Client: My target is a GIY-YIG domain-containing protein from the Terrabacteria group, possibly just one domain of it.

The target sequence: MAGGTVVAATDAPLNARPGVYALGLHLDRSRQLDVGALGEITFPAGDYLYVGSAWGPGGLAARVQRHLRGGTGRHWHIDALRAVATPVALWLAPESRAECAWAQQLLALPGARIPAPRFGASDCRCPTHLIFFETIPPAATLLAGAQFVQLKML

My starting design, a three-helix minibinder: MSAEQQVEAVMIVLKAMGPEKISLEELVKILFKNYNIKDEETKKEFYKYAKKYYKDYEKYKAQ

In silico complex, binder last:
């Protein structure tokens, strides 16, 4: 894990910058959830990695904070899962447009499963932006180059 | 990736789901553990940004 001190445009403070994020969630028991237009879906216990992007007001920080707080509404597919799953990890990539690339990278990992086809993928051709694993310990190297936060240590 | 961004990423999380009160010492411990920081020169750099963002965090939580 390289922690460079070089200050480039991509290394400036996050502020309200847009970009791509991934959110790690842990579900401690199997749940059947209503995911809006996707219908009712069974989510097995285990680890989930959700990839999204934020290009609106407030950028990555605002979007991620909304997901982490949970509980105030059901505007995104991920809101149903967040209501019952514990956030465990966060990856941030300011100014990145690699949302689909990150989703494909995670889908290529051993043990990856698609729990809900087309989850979070309405604007692209990805099979899903939510990837399931029976277990996957959070690690910065899962999405190298991102700002990584291990939430269980907070 | 800069030390400031790494500290800021942790602060983004703490603002959303952190305890109402946290000491600067507790924040520094979280940063060192989350990023596995062992080098003393690197610790000094992270401490600098921890102090900066800790003042912002106190104002944010006092709202």
């Amino acid at each position: 894990m390289a922690g460079g001190t070089v200050v480039a445009a991509t290394d400036a403070p996050l502020n309200a910058r847009p970009g791509v994020y991934a959110l790690g969630l842990h579900l401690d028991r199997s749940r059947q959830l209503d995911v809006g237009a996707l219908g009712e879906i069974t989510f097995p216990a285990g680890d989930y990695l959700y990839v999204g992007s934020a290009w609106g007001p407030g950028g990555l920080a605002a979007r991620v904070q909304r997901h982490l707080r949970g509980g105030t509404g059901r505007h995104w597919h991920i809101d149903a899962l967040r209501a019952v799953a514990t956030p465990v990890a966060l990856w941030l990539a300011p100014e990145s447009r690699a949302e689909c690339a990150w989703a494909q990278q995670l889908l290529a990992l051993p043990g990856a499963r698609i729990p809900a086809p087309r989850f979070g993928a309405s604007d692209c051709r990805c099979p899903t932006h939510l990837i399931f694993f029976e277990t996957i310990p959070p690690a910065a190297t899962l999405l190298a180059g991102a700002q990584f936060v291990q939430l269980k240590m907070l | 990736m800069s030390a400031e961004q790494q500290v800021e990423a942790v602060m983004i999380v703490l603002k959303a789901m952190g305890p109402e009160k946290i000491s600067l010492e507790e924040l520094v411990k979280i940063l060192f553990k989350n990023y596995n920081i062992k080098d003393e020169e690197t610790k000094k750099e992270f401490y600098k940004y921890a102090k900066k963002y800790y003042k912002d965090y106190e104002k944010y939580k006092a709202q």

Where does it sit?

Consultant: Its first helix lies across a partly hydrophobic surface of target helices and strands, reaching a loop near the N-terminus. Its second helix meets the target's C-terminal strand and tail. All structures and effects here are computed, the effects from interface scores, and none is measured. Each trial is compared with the parent, the best design so far.

Client: What does the first trial, E8A with Y53R, do?

Consultant: It is inferior by the score, and its placement is uncertain. In the parent, binder Glu8 hydrogen-bonds to the backbone of target Leu14 and Asn15, while binder Tyr53 grazes target Pro13. Alanine's side chain cannot make those bonds, which may contribute.

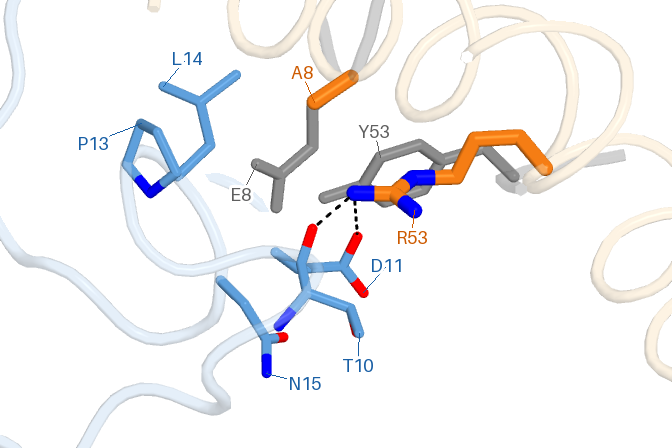
E8A and Y53R near target Pro13, Leu14 and Asn15, with old side chains gray, new ones orange and target residues blue. These views use one predicted model apiece and draw its polar contacts as dashes; some don't hold up in repeat predictions, and the text doesn't count them.

Client: And Q6K with E8Y?

Consultant: Predicted affinity is much lower, with no dependable binding arrangement. Binder Gln6 has no stable target contact to lose, so I suspect the exchange of Glu8's carboxylate for a bulky ring beside the target's N-terminal loop.

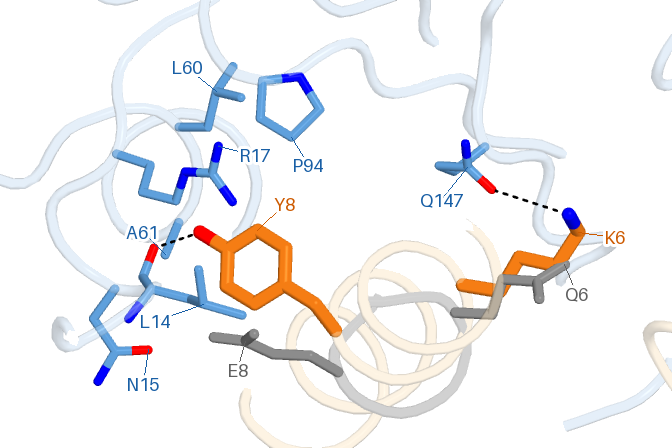
E8Y and Q6K with target Leu14, Asn15, Arg17 and Gln147.

Client: How about A16S and Y60K?

Consultant: That is a far poorer predicted binder, and the model cannot place it reliably. Binder Ala16 rests against target Gln65, Leu68 and Arg69, and binder Tyr60 hydrogen-bonds to that arginine. Serine adds polarity to a close contact, and lysine could repel the arginine.

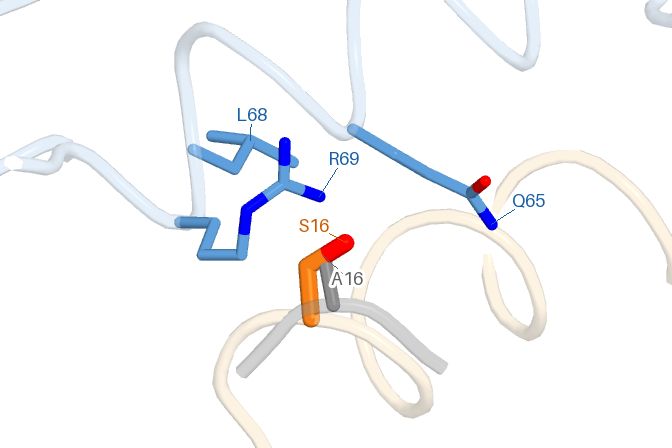
A16S with target Gln65, Leu68 and Arg69.

Client: What comes of Q5E with A9P?

Consultant: It is greatly inferior by the score, without a trustworthy pose. Binder Gln5 hydrogen-bonds to target Gln147 and the backbone of Thr10 and Ala12, and glutamate loses its donor group. Proline at binder position 9 probably also distorts the first helix, since it lacks a backbone NH.

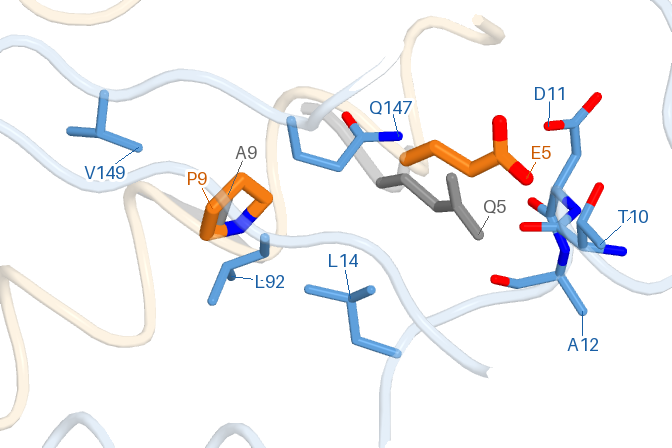
Q5E and A9P laid onto the parent's pose, with target Thr10, Ala12, Leu92 and Gln147.

Client: What about M1P and Y60W?

Consultant: Predicted affinity is higher, so this becomes the parent. At the binder's tip, Pro1 keeps methionine's contact with target Gln147 but not Ala146. The pose shifts, and binder Trp60 lies against target Leu14, whereas the tyrosine bonds to target Arg69. Binder Lys15, Asn34 and Tyr35 gain contacts with target Gln65, Gln150 and Phe148, respectively. Covering a leucine with an indole plausibly helps, though the swaps are not tested apart.

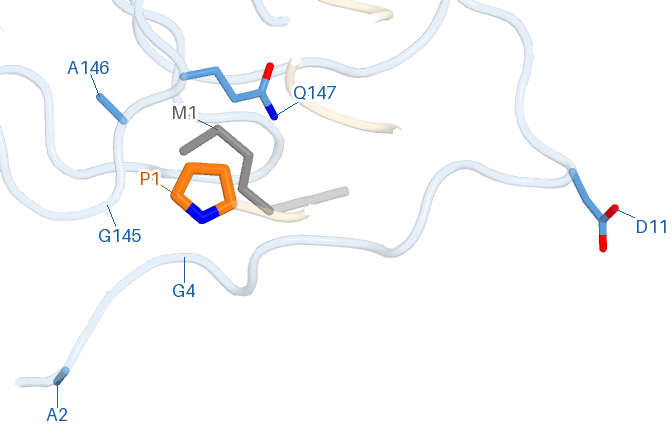
M1P with target Gly145, Ala146 and Gln147.

Client: Then K15M and D56E?

Consultant: The design is a much better predicted binder, and both swaps carry forward. Binder Lys15 leans on target Gln65, but in the newly shifted pose Met15 meets target Leu14 and Asn15. In the binder's third helix, Asp56 has no lasting contact, while the longer Glu56 touches target Leu14 and hydrogen-bonds to its backbone. Binder Ile12 also leaves target Gln65 for Arg17 and Leu60. I infer that the pair grips the N-terminal loop through both nonpolar and polar contact.

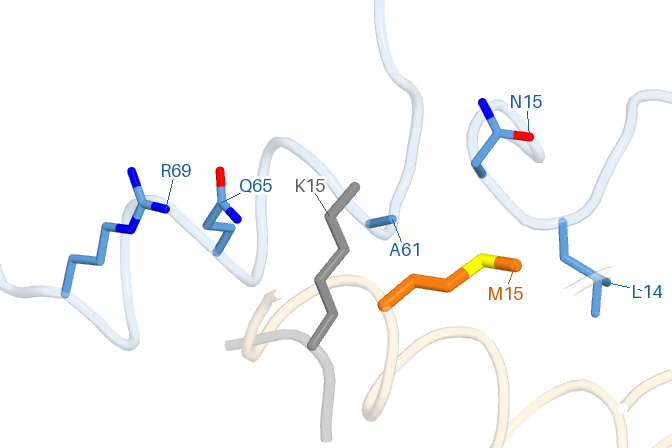
K15M with target Leu14, Asn15 and Gln65.

Client: Suppose we combine Q5N, M15F, A16N and Y35W.

Consultant: Predicted affinity falls steeply, and no convincing pose emerges. All four binder positions touch the target in the parent: Gln5 at Gln147, Met15 at the N-terminal loop, Ala16 at Ala61, Val64 and Gln65, and Tyr35 through a hydrogen bond to Phe148's backbone. Tryptophan lacks tyrosine's hydroxyl and asparagine may crowd the target helix, but no single cause stands out.

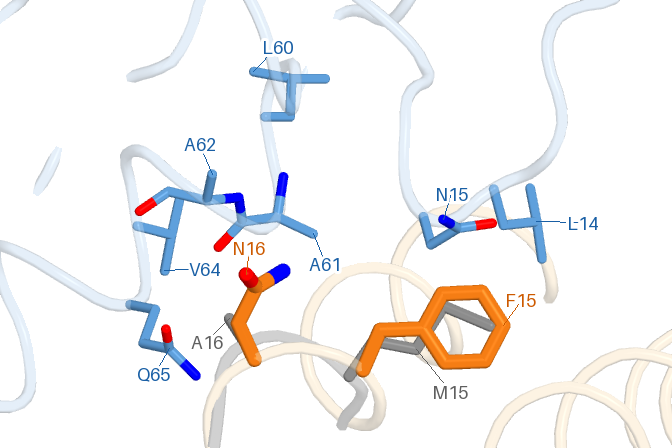
A16N and M15F laid onto the parent's pose, with target Leu14, Asn15, Ala61 and Gln65.

Client: And A16Y with N34L?

Consultant: The score rates it far inferior, and its position is unresolved. Tyrosine probably needs more room than binder Ala16 has against the target helix. Binder Asn34 hydrogen-bonds to the backbone of target Phe148 and Gln150, which a leucine side chain cannot do.

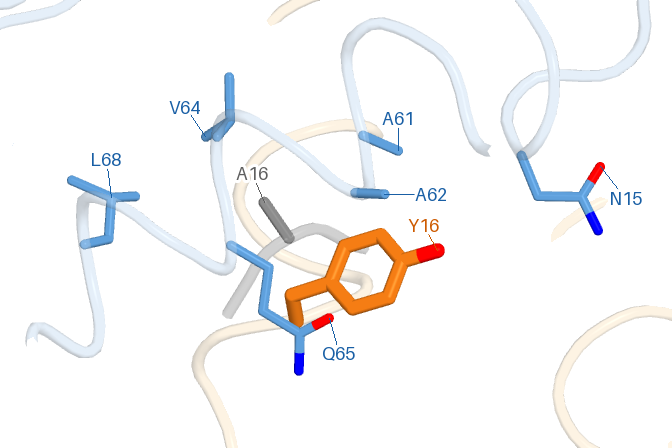
A16Y with target Ala61, Val64 and Gln65.

Client: How do L14R and A16K fare?

Consultant: They make a poorer predicted binder. Binder Leu14 sits against target Leu154, which the arginine only skims. Binder Lys16 keeps the backbone hydrogen bond to target Gln65 but trades Val64 for Ala62. Both swaps put charge where nonpolar side chains meet the target, a likely cost.

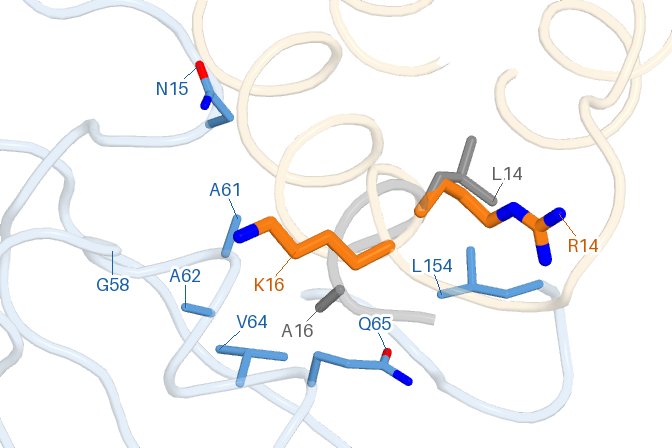
A16K and L14R with target Ala61, Ala62, Gln65 and Leu154.

Client: What happens with Q5L and N34I?

Consultant: Predicted affinity is far lower. Binder Leu5 still touches target Gln147. Binder Ile34 contacts target Met153 and Leu154 but gives up asparagine's bonds to the strand backbone, and binder Ala16 loses its bond to target Gln65. Hydrophobic contact seems a poor replacement for those bonds.

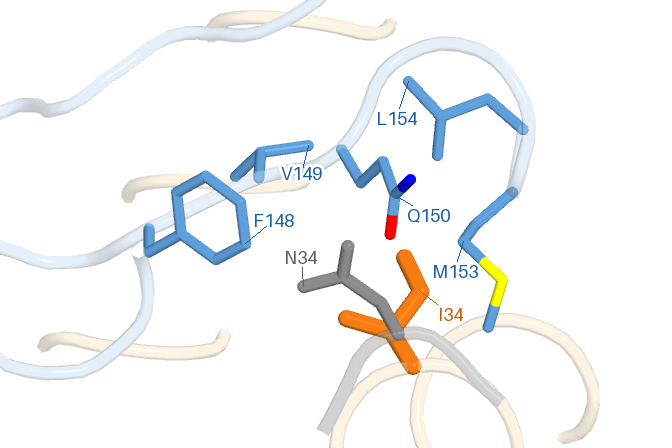
N34I with target Phe148, Gln150, Met153 and Leu154.

Client: And A9H with Y53W?

Consultant: It is much inferior by the score, with no reliable docking. In the parent, binder Ala9 lies against target Gln147, and binder Tyr53 against target Leu14. Both replacements are larger, so crowding is a reasonable guess.

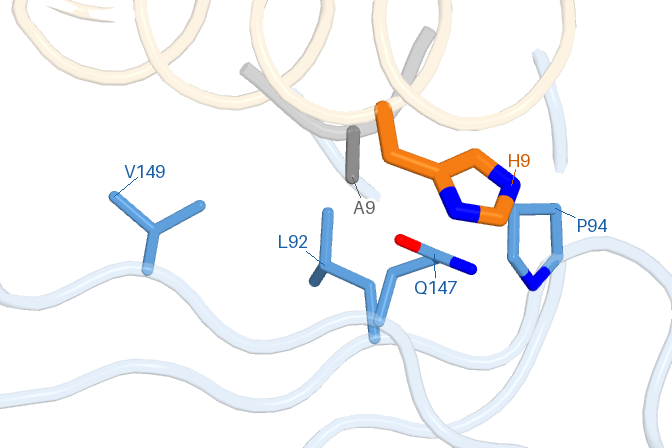
A9H with target Leu92, Gln147 and Val149.

Client: What if two positions revert, P1M and E56D?

Consultant: The result is a far poorer predicted binder. Yet binder Met1 touches target Gln147 more than proline does, and binder Asp56 keeps the bond to target Leu14's backbone while adding contact with Pro13. Binder Asn34 loses target Met153, but the contacts do not explain so large a drop.

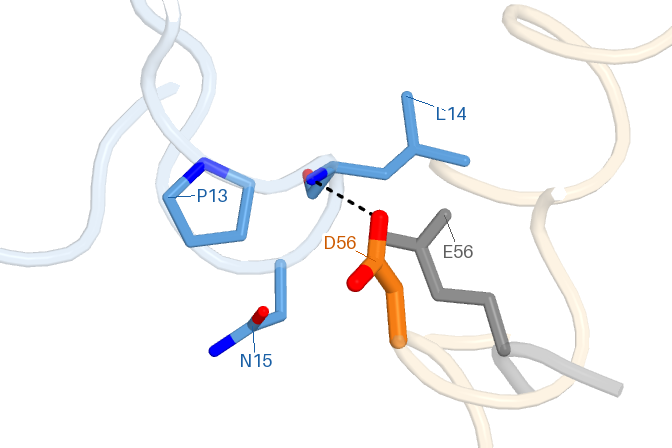
E56D with target Pro13, Leu14 and Asn15.

Client: Take I12V, A16Y, Y35R and E56W together.

Consultant: Predicted affinity drops sharply, and the model finds no credible placement. Binder Ile12 nestles among target Leu14, Arg17, Leu60, Ala61 and Leu92, a space valine would presumably fill less well. The other swaps add bulk at binder position 16 and replace Tyr35 and Glu56, both hydrogen-bonded to target backbone. Any could contribute.

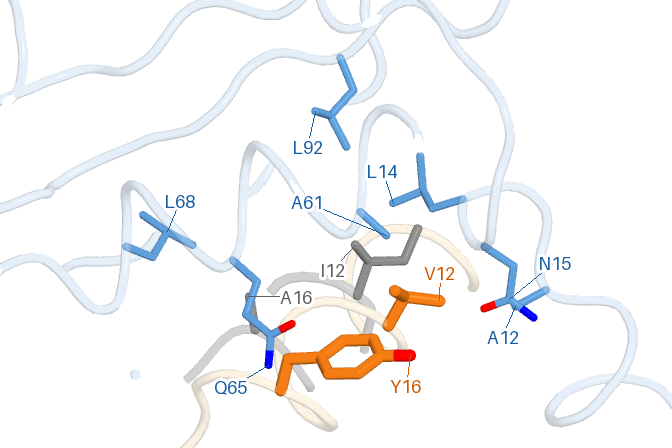
I12V and A16Y with target Leu14, Ala61, Gln65 and Leu92.

Client: What about M15Y and A16G?

Consultant: That pair is far inferior by the score, and the pose moves. Binder Tyr15 spreads over target Ala12, Pro13, Leu14 and Gln65 but leaves Asn15. Binder Gly16 only brushes the target helix, without the bond to Gln65. Alanine may matter both for its methyl group and for stabilizing the binder's helix.

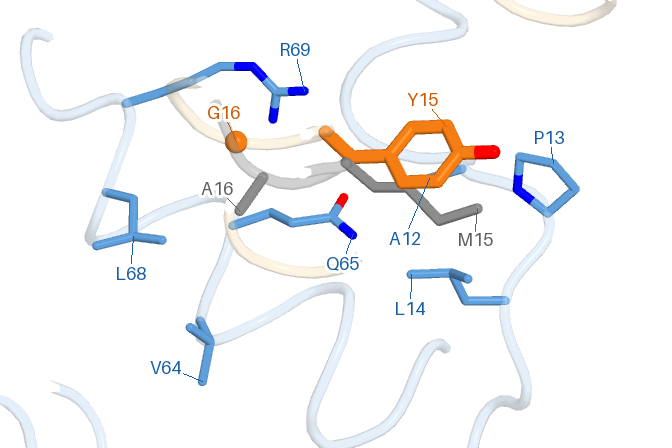
M15Y and A16G with target Pro13, Leu14, Gln65 and Leu68.

Client: How does the set Q6N, M11I, M17K and A62S do?

Consultant: It is superior by the score and becomes the parent. Binder Ile11 and Lys17 keep the methionines' contacts with target Leu14 and Leu154, respectively. Binder Asn6 grazes target Phe148 as well as Gln147, binder Ser62 has no steady contact, and binder Pro1 gains target Gly145. These small changes do not reveal which swap helps.

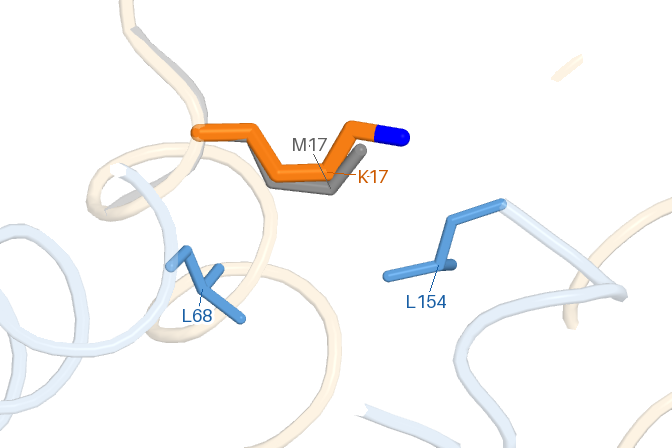
M17K with target Leu68 and Leu154.

Client: And L14V with N34F?

Consultant: Predicted affinity is much lower. Binder Val14 still reaches target Leu154. Binder Phe34 covers target Phe148, Val149, Gln150 and Met153, but asparagine's hydrogen bonds vanish. As with leucine and isoleucine there, leaving the strand's backbone unpaired is the likely penalty.

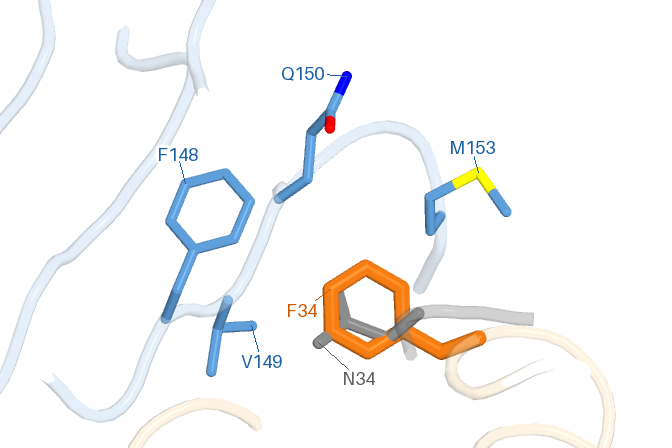
N34F with target Phe148, Val149, Gln150 and Met153.

Client: What do E8R, I30V, K33L and E56Q give?

Consultant: A far poorer predicted binder. Binder Glu8 forms a salt bridge with target Arg17 in this parent, and Arg8 puts a like charge there instead. Binder Gln56 loses the bond to target Leu14's backbone. Binder Val30 and Leu33 keep their contacts with the target's tail, so I suspect the two lost glutamates.

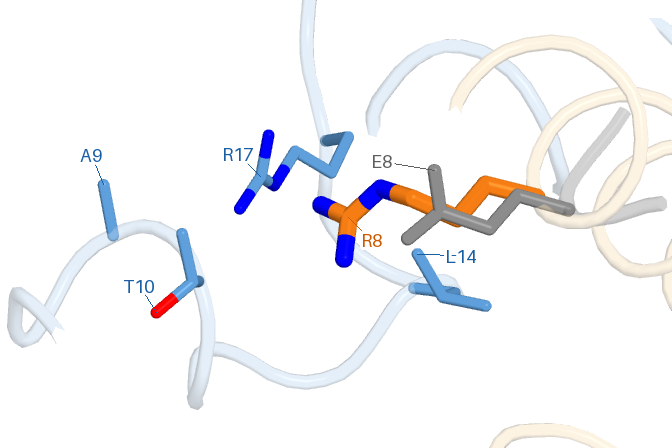
E8R with target Leu14 and Arg17.

Client: How about E8V and L14V?

Consultant: The design is inferior by the score. Binder Val8 still touches target Leu14 but cannot pair with Arg17, and binder Val14 now scarcely reaches target Leu154. Binder Ala16 also loses its bond to target Gln65. The missing salt bridge fits the earlier losses at position 8, though none isolates it.

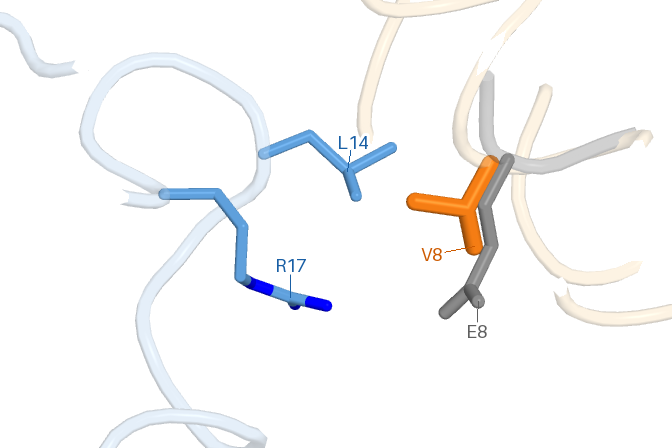
E8V with target Leu14 and Arg17.

Client: And N6Q, M15V, I30L and S62A?

Consultant: Predicted affinity is far lower. Binder Val15 keeps target Asn15 but loses Leu14, perhaps because it is shorter than methionine, and binder Ala16's bond to target Gln65 disappears. Binder Leu30 retains isoleucine's contacts, while the reversions at positions 6 and 62 change little locally. The blame cannot be assigned to one swap.

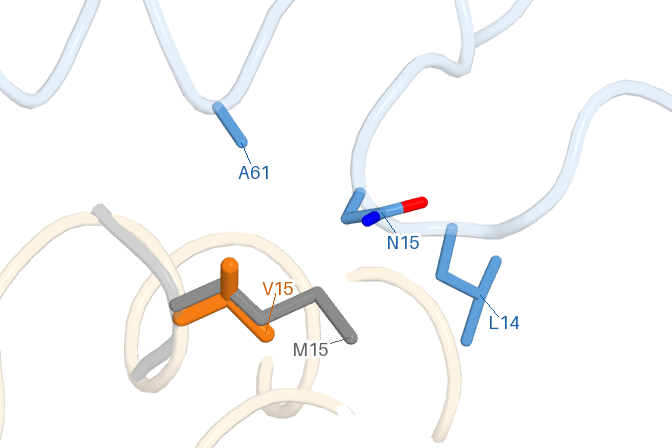
M15V with target Leu14, Asn15 and Ala61.

Client: Which design comes out best overall?

Consultant: The one carrying M1P, Q6N, M11I, K15M, M17K, D56E, Y60W and A62S. It is a far better predicted binder than the start, with a confidently modelled interface.

Its sequence: PSAEQNVEAVIIVLMAKGPEKISLEELVKILFKNYNIKDEETKKEFYKYAKKYYKEYEKWKSQ

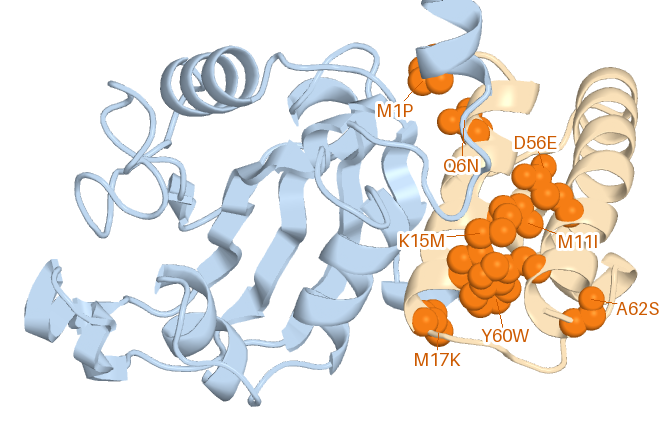
The whole final complex, with the target pale blue, the binder pale orange and side chains that differ from the start as orange spheres.

Client: So what does this target want from a binder?

Consultant: Every trial combines swaps, so single-position preferences are inferences. The predictions favor a nonpolar core on the binder's first helix: Ile12 among target Leu14, Leu60 and Leu92, Val10 and Val13 on target Val149, and Leu14 on target Leu154, which binder Ile30 also covers. Small alanines suit binder positions 9 and 16.

They also favor surrounding target Leu14 with binder Ile11, Met15 and Tyr53, with Trp60 alongside at target Asn15. Polar anchors complete the interface: binder Glu8 pairs with target Arg17, binder Glu56 bonds to target Leu14's backbone, and binder Asn34 and Tyr35 bond to the backbone of the target's C-terminal strand.

On the binder, the predictions argue against hydrophobic replacements for Asn34, losing either anchoring glutamate, positive charge facing target Arg17, shortening Met15, proline within the first helix, and bulk, polarity or glycine at position 16.